# Redesigning a nanobody against Elstera aldolase

The target is aldolase from Elstera, possibly a single domain of it.

Target sequence: MTKFEDRERAFEAHFALEQDQLFRAMVRRDKLFGLWAAERMGLPAAEADMYAKGLIDYDIEHPGDEDILERVADDLAARGVHADLPQLRVELDRLHAVAKSEILGQQA

Starting nanobody: QVQLQESGGGLVQPGGSLRLSCAASGSTDSILAMGWYRQPPGKQREWVATIVDGHPTKYADSVKGRFAISRDNAKNTVYLQMNDLKPEDTAVYYCNADTILGPSWGQGTQVTVSS

The two are predicted to dock like this:
Amino acid sequence: MTKFEDRERAFEAHFALEQDQLFRAMVRRDKLFGLWAAERMGLPAAEADMYAKGLIDYDIEHPGDEDILERVADDLAARGVHADLPQLRVELDRLHAVAKSEILGQQA
Amino acid sequence: QVQLQESGGGLVQPGGSLRLSCAASGSTDSILAMGWYRQPPGKQREWVATIVDGHPTKYADSVKGRFAISRDNAKNTVYLQMNDLKPEDTAVYYCNADTILGPSWGQGTQVTVSS
């Protein structure tokens, strides 16, 4: 195995790890966002966990941030909670950064 | 808190098979994802496979078609079935659980593929 072939293998392994980390960060972000939204809806702990799990399933089946934001806005509105889409996007982005940081920290 | 305990590692000839187990205990309801990583001798830890309930399993290209990850939710146990093992698969294999409070790692189990 040459030095070049060793470096190429290492790069491919890092790329695969990064793709898995992005997937895990999305799952974690959706859990955090679902729990945050459930708190605003006043859901008890068991219902909050169920809501957040359902949001994870929804996002994976419907890729794209717009779909998850619209789902949560609709759910909040159904509970009579004011849902400002710009504020929801700020919170989702904040939780995405938190989730990415937590996932990437596992590799240290 | 989630605790992970791996088992099933050992010495096997090229072309052979092993099944790794990772039993989770504690706050297992907090688990978001589980997976397997490996650290070959003198190299950095590599991702192997990931399982999230209700979704297709994911694999590194180097093991695709040879390894299968599965989960028994009743036992809170994740398995890694490793077939057609090659010397390059020699590594310490680690189980990982991603939880809302942070990651949890097993102690690792040695897999050695040698004649």

All structures and binding outcomes here come from computation, not experiment.

## 1. A33L

With A33L, in CDR1 (numbering runs sequentially along each chain), computed binding goes up. The original alanine only grazes target Arg24, whereas leucine packs against target Phe23, Arg24 and Val27. The longer hydrophobic side chain probably fills space along this helix that a methyl group leaves open.

Elsewhere, binder His55 settles against target Asp57 and Glu61. Binder Tyr37 loses its packing and Thr50 its hydrogen bond with target Arg24, and binder Lys58 eases off target Phe23. This variant becomes the parent, the design on which further changes are made.

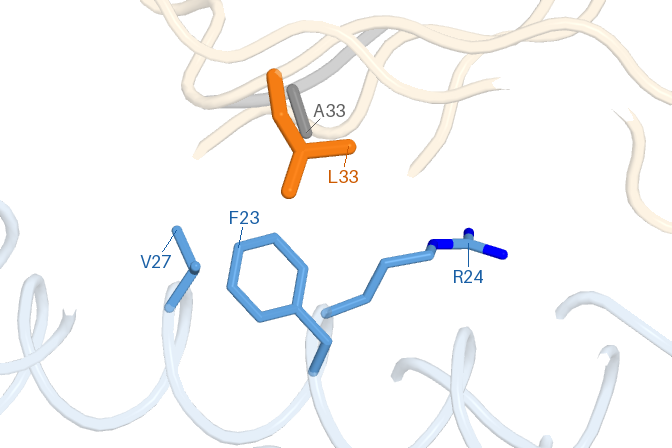
A33L beside target Phe23, Arg24 and Val27, with the old side chain in gray, the new one in orange and target residues in blue. Here and below, any dashes link polar atoms that lie close in one sampled model; the text follows the consensus of the predictions, so the two can differ.

## 2. H55K+D98E

Computed binding drops sharply with H55K+D98E. In the parent, CDR2 His55 hydrogen-bonds to target Asp57 and lies against Asp57, Ile60 and Glu61. Lysine looks like a natural partner for that acidic patch, yet it only brushes Glu61.

In CDR3, Glu98 keeps the aspartate's salt bridge to target Arg24 and also reaches Arg28. Binder Lys58 regains target Phe23, while binder Tyr37 leaves target Leu17. The lost histidine contacts are the likelier culprit, though this variant cannot separate the changes.

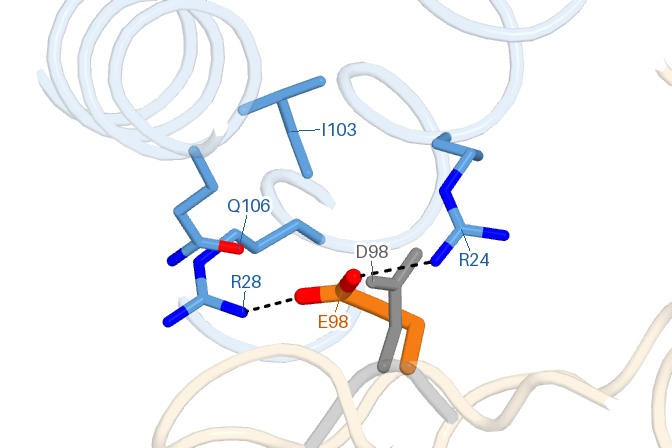
D98E with target Arg24, Arg28, Ile103 and Gln106.

## 3. V52H

V52H sends computed binding far down. The parent's CDR2 valine rests against target Phe23, and with histidine the nanobody has no reliable predicted placement. There are no new contacts to read, but a larger, polar ring plausibly fits badly where a compact hydrophobic group meets the phenylalanine.

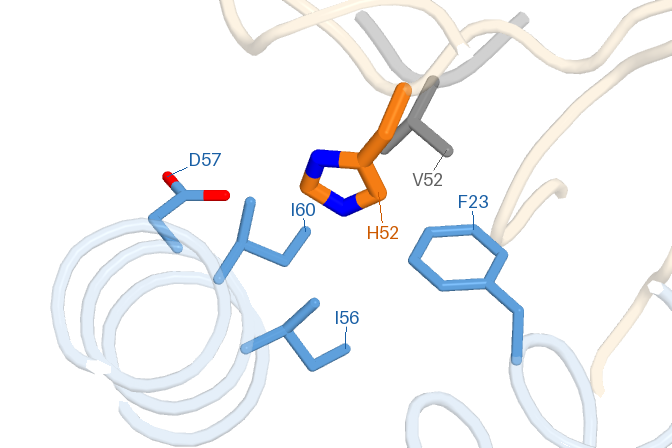
V52H among target Phe23, Ile56, Asp57 and Ile60.

## 4. N96D

N96D leaves computed binding about where it was. The CDR3 asparagine makes only glancing contact with target Arg24 and Gln106, while aspartate forms a salt bridge to Arg24. Binder Tyr37 also packs against that arginine, and binder Asp98 pairs with target Arg28. The cost of stripping water from another carboxylate may cancel these gains. The parent keeps Asn96.

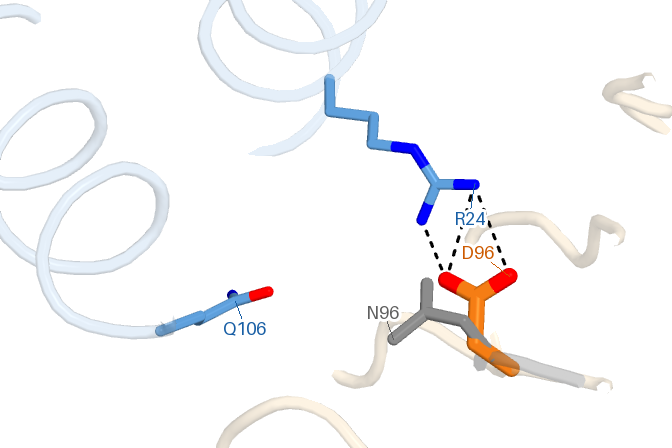
N96D near target Arg24 and Gln106.

## 5. P103H

Computed binding goes down with P103H. The CDR3 proline leans on target Gln106, and histidine preserves that packing while adding a hydrogen bond, so the contacts do not explain the loss. Proline's restricted backbone may help hold the loop in shape.

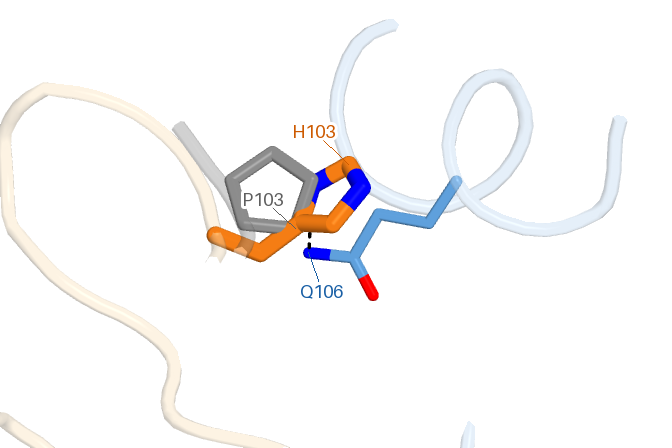
P103H next to target Gln106.

## 6. H55N

H55N lowers computed binding. Asparagine can form hydrogen bonds, but here it finds no lasting partner, giving up the histidine's hold on target Asp57, Ile60 and Glu61. It is probably too small to span the patch. Binder Val52 and Pro56 move onto target Ile60 and binder Thr50 onto target Phe23, apparently without making up the difference, and binder Ile100 loses its packing against target Lys31.

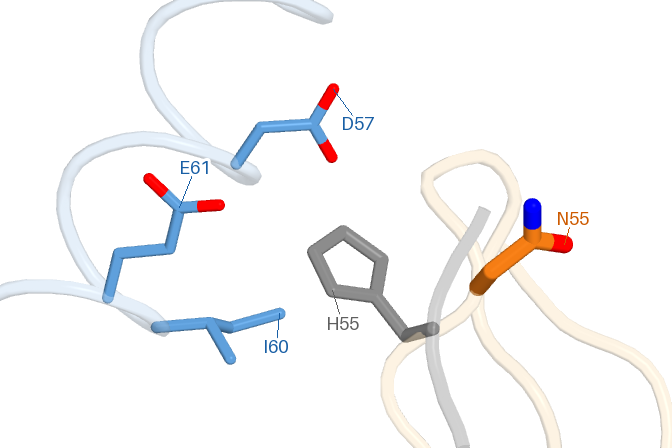
H55N facing target Asp57, Ile60 and Glu61.

## 7. D53H+P103Q

The pair D53H+P103Q takes computed binding down. Binder residue 53 stays at the fringe of target Asp57 with either side chain. Binder Gln103 retains the proline's packing against target Gln106, adds a backbone hydrogen bond there, and hydrogen-bonds to target Arg24.

In the framework, Glu46 gains a salt bridge to target Arg9, but binder Arg38 and Lys43 bring their positive charges close to it too. That repulsion or the loss of proline's stiffness could outweigh the new bonds, and neither change can be blamed alone.

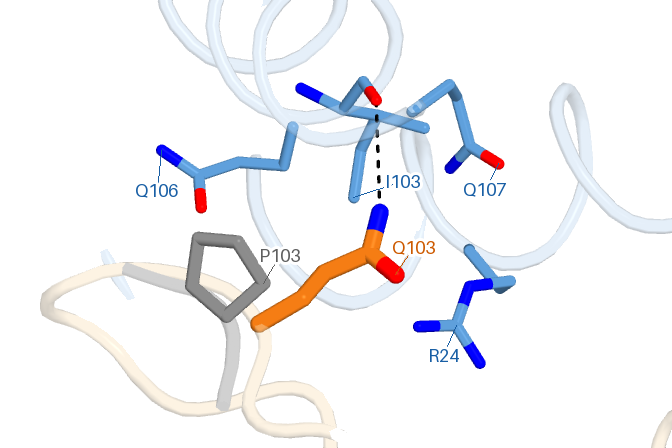
P103Q with target Arg24, Ile103, Gln106 and Gln107.

## 8. G102S

With G102S, computed binding falls. The CDR3 glycine just skims target Arg28, and serine makes no consistent contact with the target. So small a difference hardly explains the result, although the hydroxyl may be poorly accommodated in the loop.

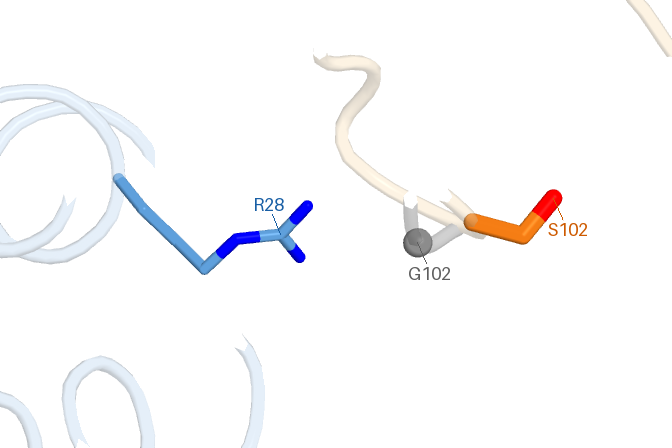
G102S near target Arg28.

## 9. H55F

H55F brings a large fall in computed binding. Phenylalanine keeps a flat ring but cannot reproduce the histidine's hydrogen bond to target Asp57, and the complex is no longer predicted with confidence. A purely hydrophobic ring seems a poor match for the target's Asp57 and Glu61, even with Ile60 nearby.

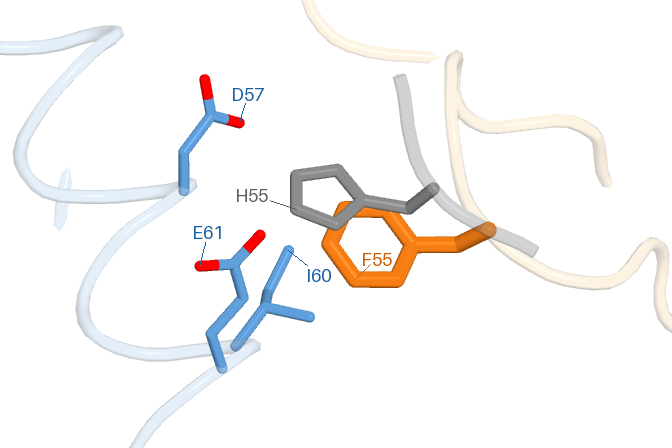
H55F beside target Asp57, Ile60 and Glu61.

## 10. I100L+G102P

Computed binding is essentially unchanged by I100L+G102P. Like the isoleucine, binder Leu100 makes a backbone hydrogen bond to target Arg28 and packs against target Lys31 and Leu32, though it misses Leu35. Binder Pro102 gives up the glycine's faint contact with Arg28. Either both changes are tolerated or their effects cancel, so glycine's flexibility is not clearly required. Neither is carried forward.

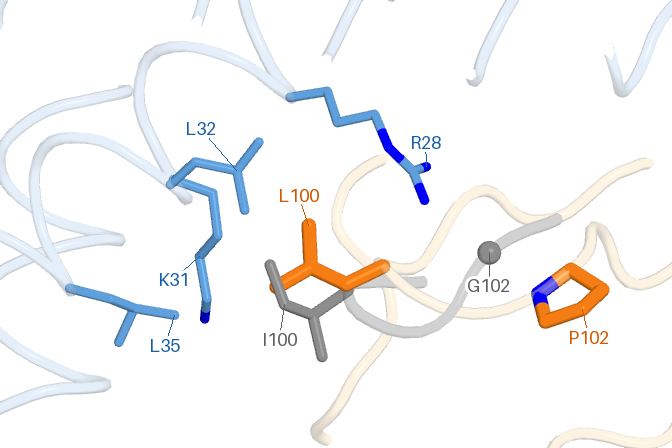
I100L+G102P with target Arg28, Lys31, Leu32 and Leu35.

## 11. H55Y

H55Y drives computed binding steeply down. In place of the histidine's fit against target Asp57, Ile60 and Glu61, there is no trustworthy bound arrangement. Tyrosine offers the hydrogen-bond donor that phenylalanine lacks, but carries it farther out than histidine does, which suggests that size and donor position both matter.

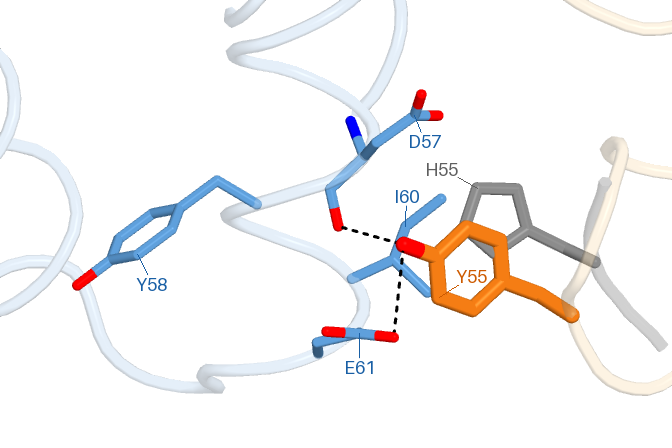
H55Y among target Asp57, Tyr58, Ile60 and Glu61.

## 12. D98S

Computed binding goes down heavily with D98S. The parent's Asp98 forms a salt bridge to target Arg24, which a short, neutral serine cannot do, and the variant's position on the target becomes uncertain. Negative charge here appears important for engaging this basic stretch of helix.

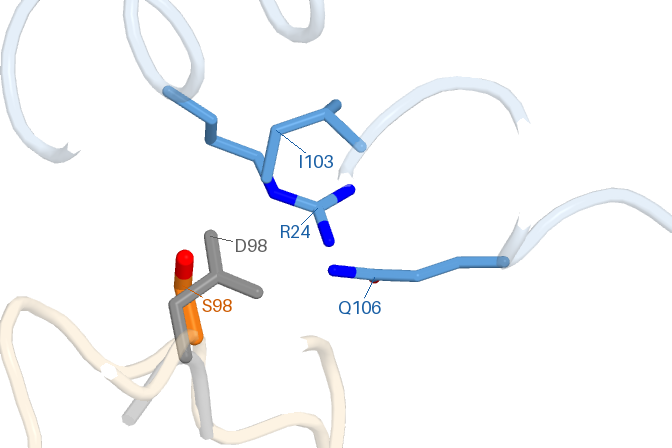
D98S, laid onto the parent's pose, with target Arg24, Ile103 and Gln106.

## 13. N96Y

N96Y raises computed binding. Where the asparagine scarcely reaches target Arg24 and Gln106, tyrosine packs against Arg24 and hydrogen-bonds to target Asp20. The gain comes despite binder Lys43 approaching the like-charged target Arg9.

Since a salt bridge from Asp96 makes no net difference, this site seems to reward reach and packing surface more than charge. An aromatic ring is generally a good neighbor for arginine. The new parent carries A33L+N96Y.

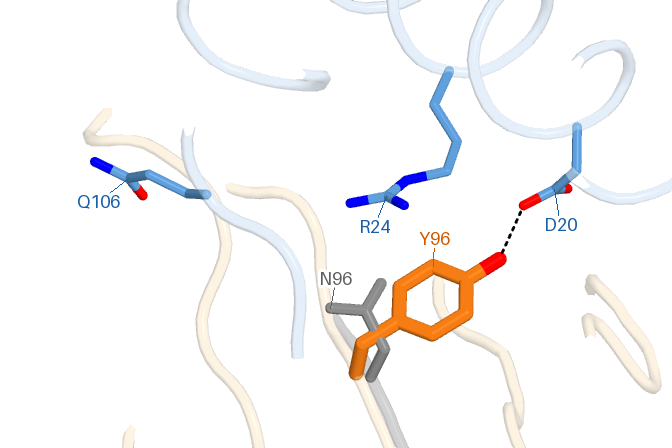
N96Y with target Asp20, Arg24 and Gln106.

## 14. K58R+D98E

Computed binding goes up with K58R+D98E. In CDR2, Arg58 lies against target Phe23, which the lysine only grazes, and its flat guanidinium group is well suited to an aromatic partner. In CDR3, Glu98 trades the aspartate's packing and salt bridge at target Arg24 for salt bridges to Arg28 and Lys31, farther along the helix.

The surroundings shift as well. Binder Leu32 and Leu33 both leave target Val27, with the former picking up target Lys53 and Ile56, and binder Tyr37 moves from target Leu17 to Asp20. Neither change earns the credit alone, but the presence of D98E here strengthens the suspicion that H55K does the damage in variant 2. Both join the parent.

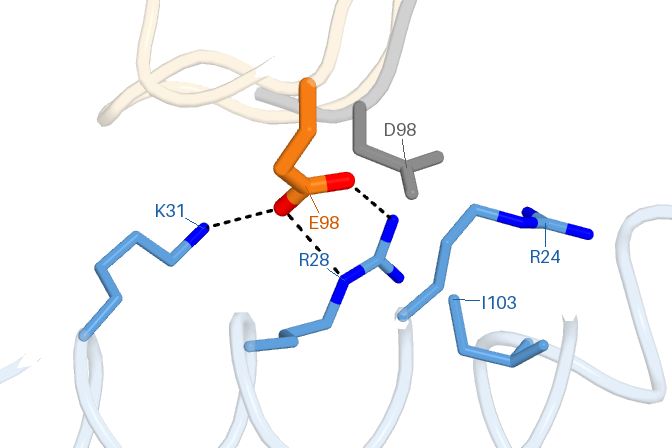
D98E alongside target Arg24, Arg28, Lys31 and Ile103.

## 15. D29R+P103V

D29R+P103V cuts computed binding severely. CDR1 residue 29 keeps its backbone hydrogen bond to target Lys53, and binder Val103 meets target Gln106 as the proline does. Binder Leu33 regains target Val27, while binder Arg45 loses target Ala108.

These modest differences do not account for so large a drop. Reversing a charge near target Lys53 may be costly, as may removing the proline, but the two effects are not separated.

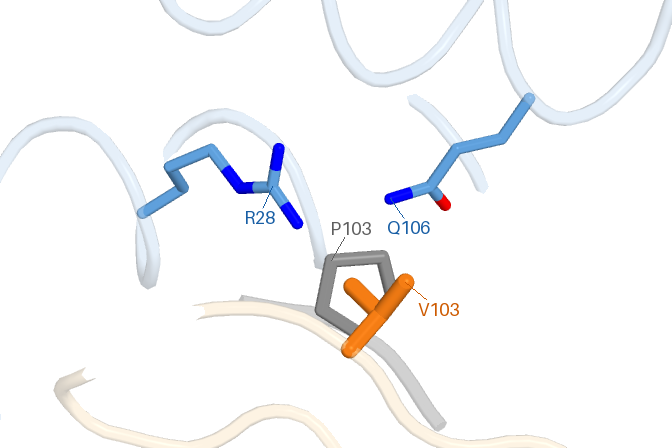
P103V near target Arg28 and Gln106.

## 16. H55Y

On the updated parent, H55Y again pushes computed binding far down. The parent's His55 still hydrogen-bonds to target Asp57 and nestles against Ile60 and Glu61, and tyrosine again yields no dependable model of the complex. The changes made elsewhere do not seem to relax this site's preference.

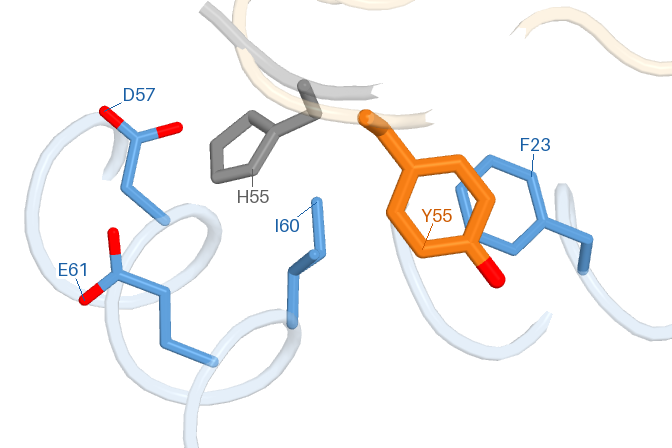
H55Y with target Phe23, Asp57, Ile60 and Glu61.

## 17. L33P+I100L

Computed binding plunges with L33P+I100L. In this parent, Leu33 sits against target Phe23, while binder Ile100 now packs against target Lys31 and Asp49 and makes a backbone hydrogen bond to Lys31. The variant cannot be placed reliably.

Proline is the natural suspect, since it removes both leucine's reach and a backbone NH. However, I100L is tolerated in variant 10 only with a different partner change and different contacts, so it may contribute.

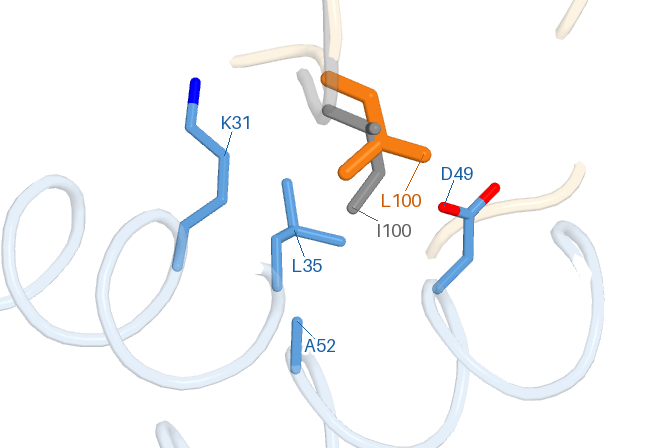
I100L, with the variant laid onto the parent's pose, near target Lys31, Leu35, Asp49 and Ala52.

## 18. I100R

With I100R, computed binding goes down by a wide margin. The isoleucine's packing against target Lys31 and Asp49 gives way to a prediction too uncertain to interpret. Arginine could in principle pair with Asp49, but its length and its positive charge beside Lys31 probably count against it.

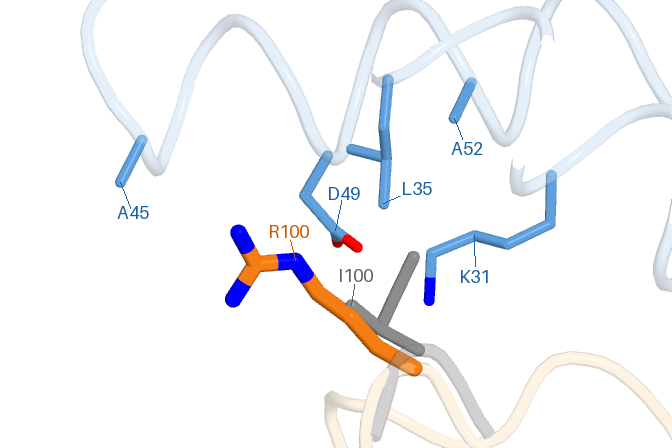
I100R among target Lys31, Leu35, Ala45, Asp49 and Ala52.

## 19. I100Y

I100Y produces a steep decline in computed binding. Tyrosine packs against target Lys31 and hydrogen-bonds to it, but the contact with target Asp49 disappears and the backbone hydrogen bond moves from Lys31 to Arg28.

In CDR1, Asp29 loses its backbone bond to target Lys53, and binder Leu32 leaves target Lys53 and Ile56. Binder Leu32 and Leu33 return to target Val27, and binder Tyr37 to target Leu17. The bulky ring seems to push the nanobody back toward its earlier seating.

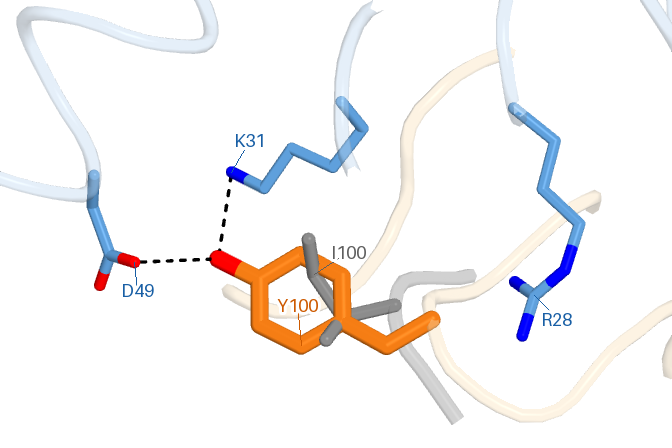
I100Y, with the parent laid onto the variant's pose, beside target Arg28, Lys31 and Asp49.

## The final design

The best design is variant 14, which carries A33L+K58R+N96Y+D98E. Its computed binding is far above that of the starting nanobody, and its interface is predicted with confidence.

Final sequence: QVQLQESGGGLVQPGGSLRLSCAASGSTDSILLMGWYRQPPGKQREWVATIVDGHPTRYADSVKGRFAISRDNAKNTVYLQMNDLKPEDTAVYYCYAETILGPSWGQGTQVTVSS

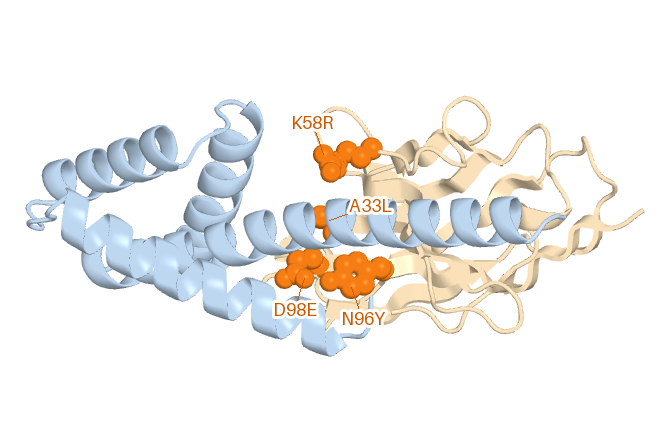
The whole final complex, with the target in pale blue, the binder in pale orange and side chains that differ from the start as orange spheres.

## What this target wants from a binder

The predictions favor close packing around target Phe23, supplied by binder Leu33, Val52 and Arg58. Leucine does better than alanine at 33, and compact valine much better than histidine at 52. Around target Asp20 and Arg24 they favor aromatic residues with polar groups: binder Tyr96 lies against Arg24, framework Tyr37 hydrogen-bonds to both, and framework Trp47 bonds to Asp20 while covering target Ala16 and Leu17.

The target's basic run of Arg24, Arg28 and Lys31 is best met by an acid at binder position 98, although glutamate's advantage appears only together with Arg58. Histidine is preferred at binder position 55, where it combines packing with a hydrogen bond to target Asp57. Binder position 100 favors a branched aliphatic side chain against target Lys31, and position 103 favors proline beside target Gln106.

In the binder, the predictions argue against replacing His55 or Pro103, putting serine at 98 or 102, and placing arginine or tyrosine at 100. Pro33 and Arg29 are suspect, though each is tested only in a pair. Extra hydrogen bonds or salt bridges do not reliably raise computed binding, and the single changes that do raise it turn a marginal contact into real packing.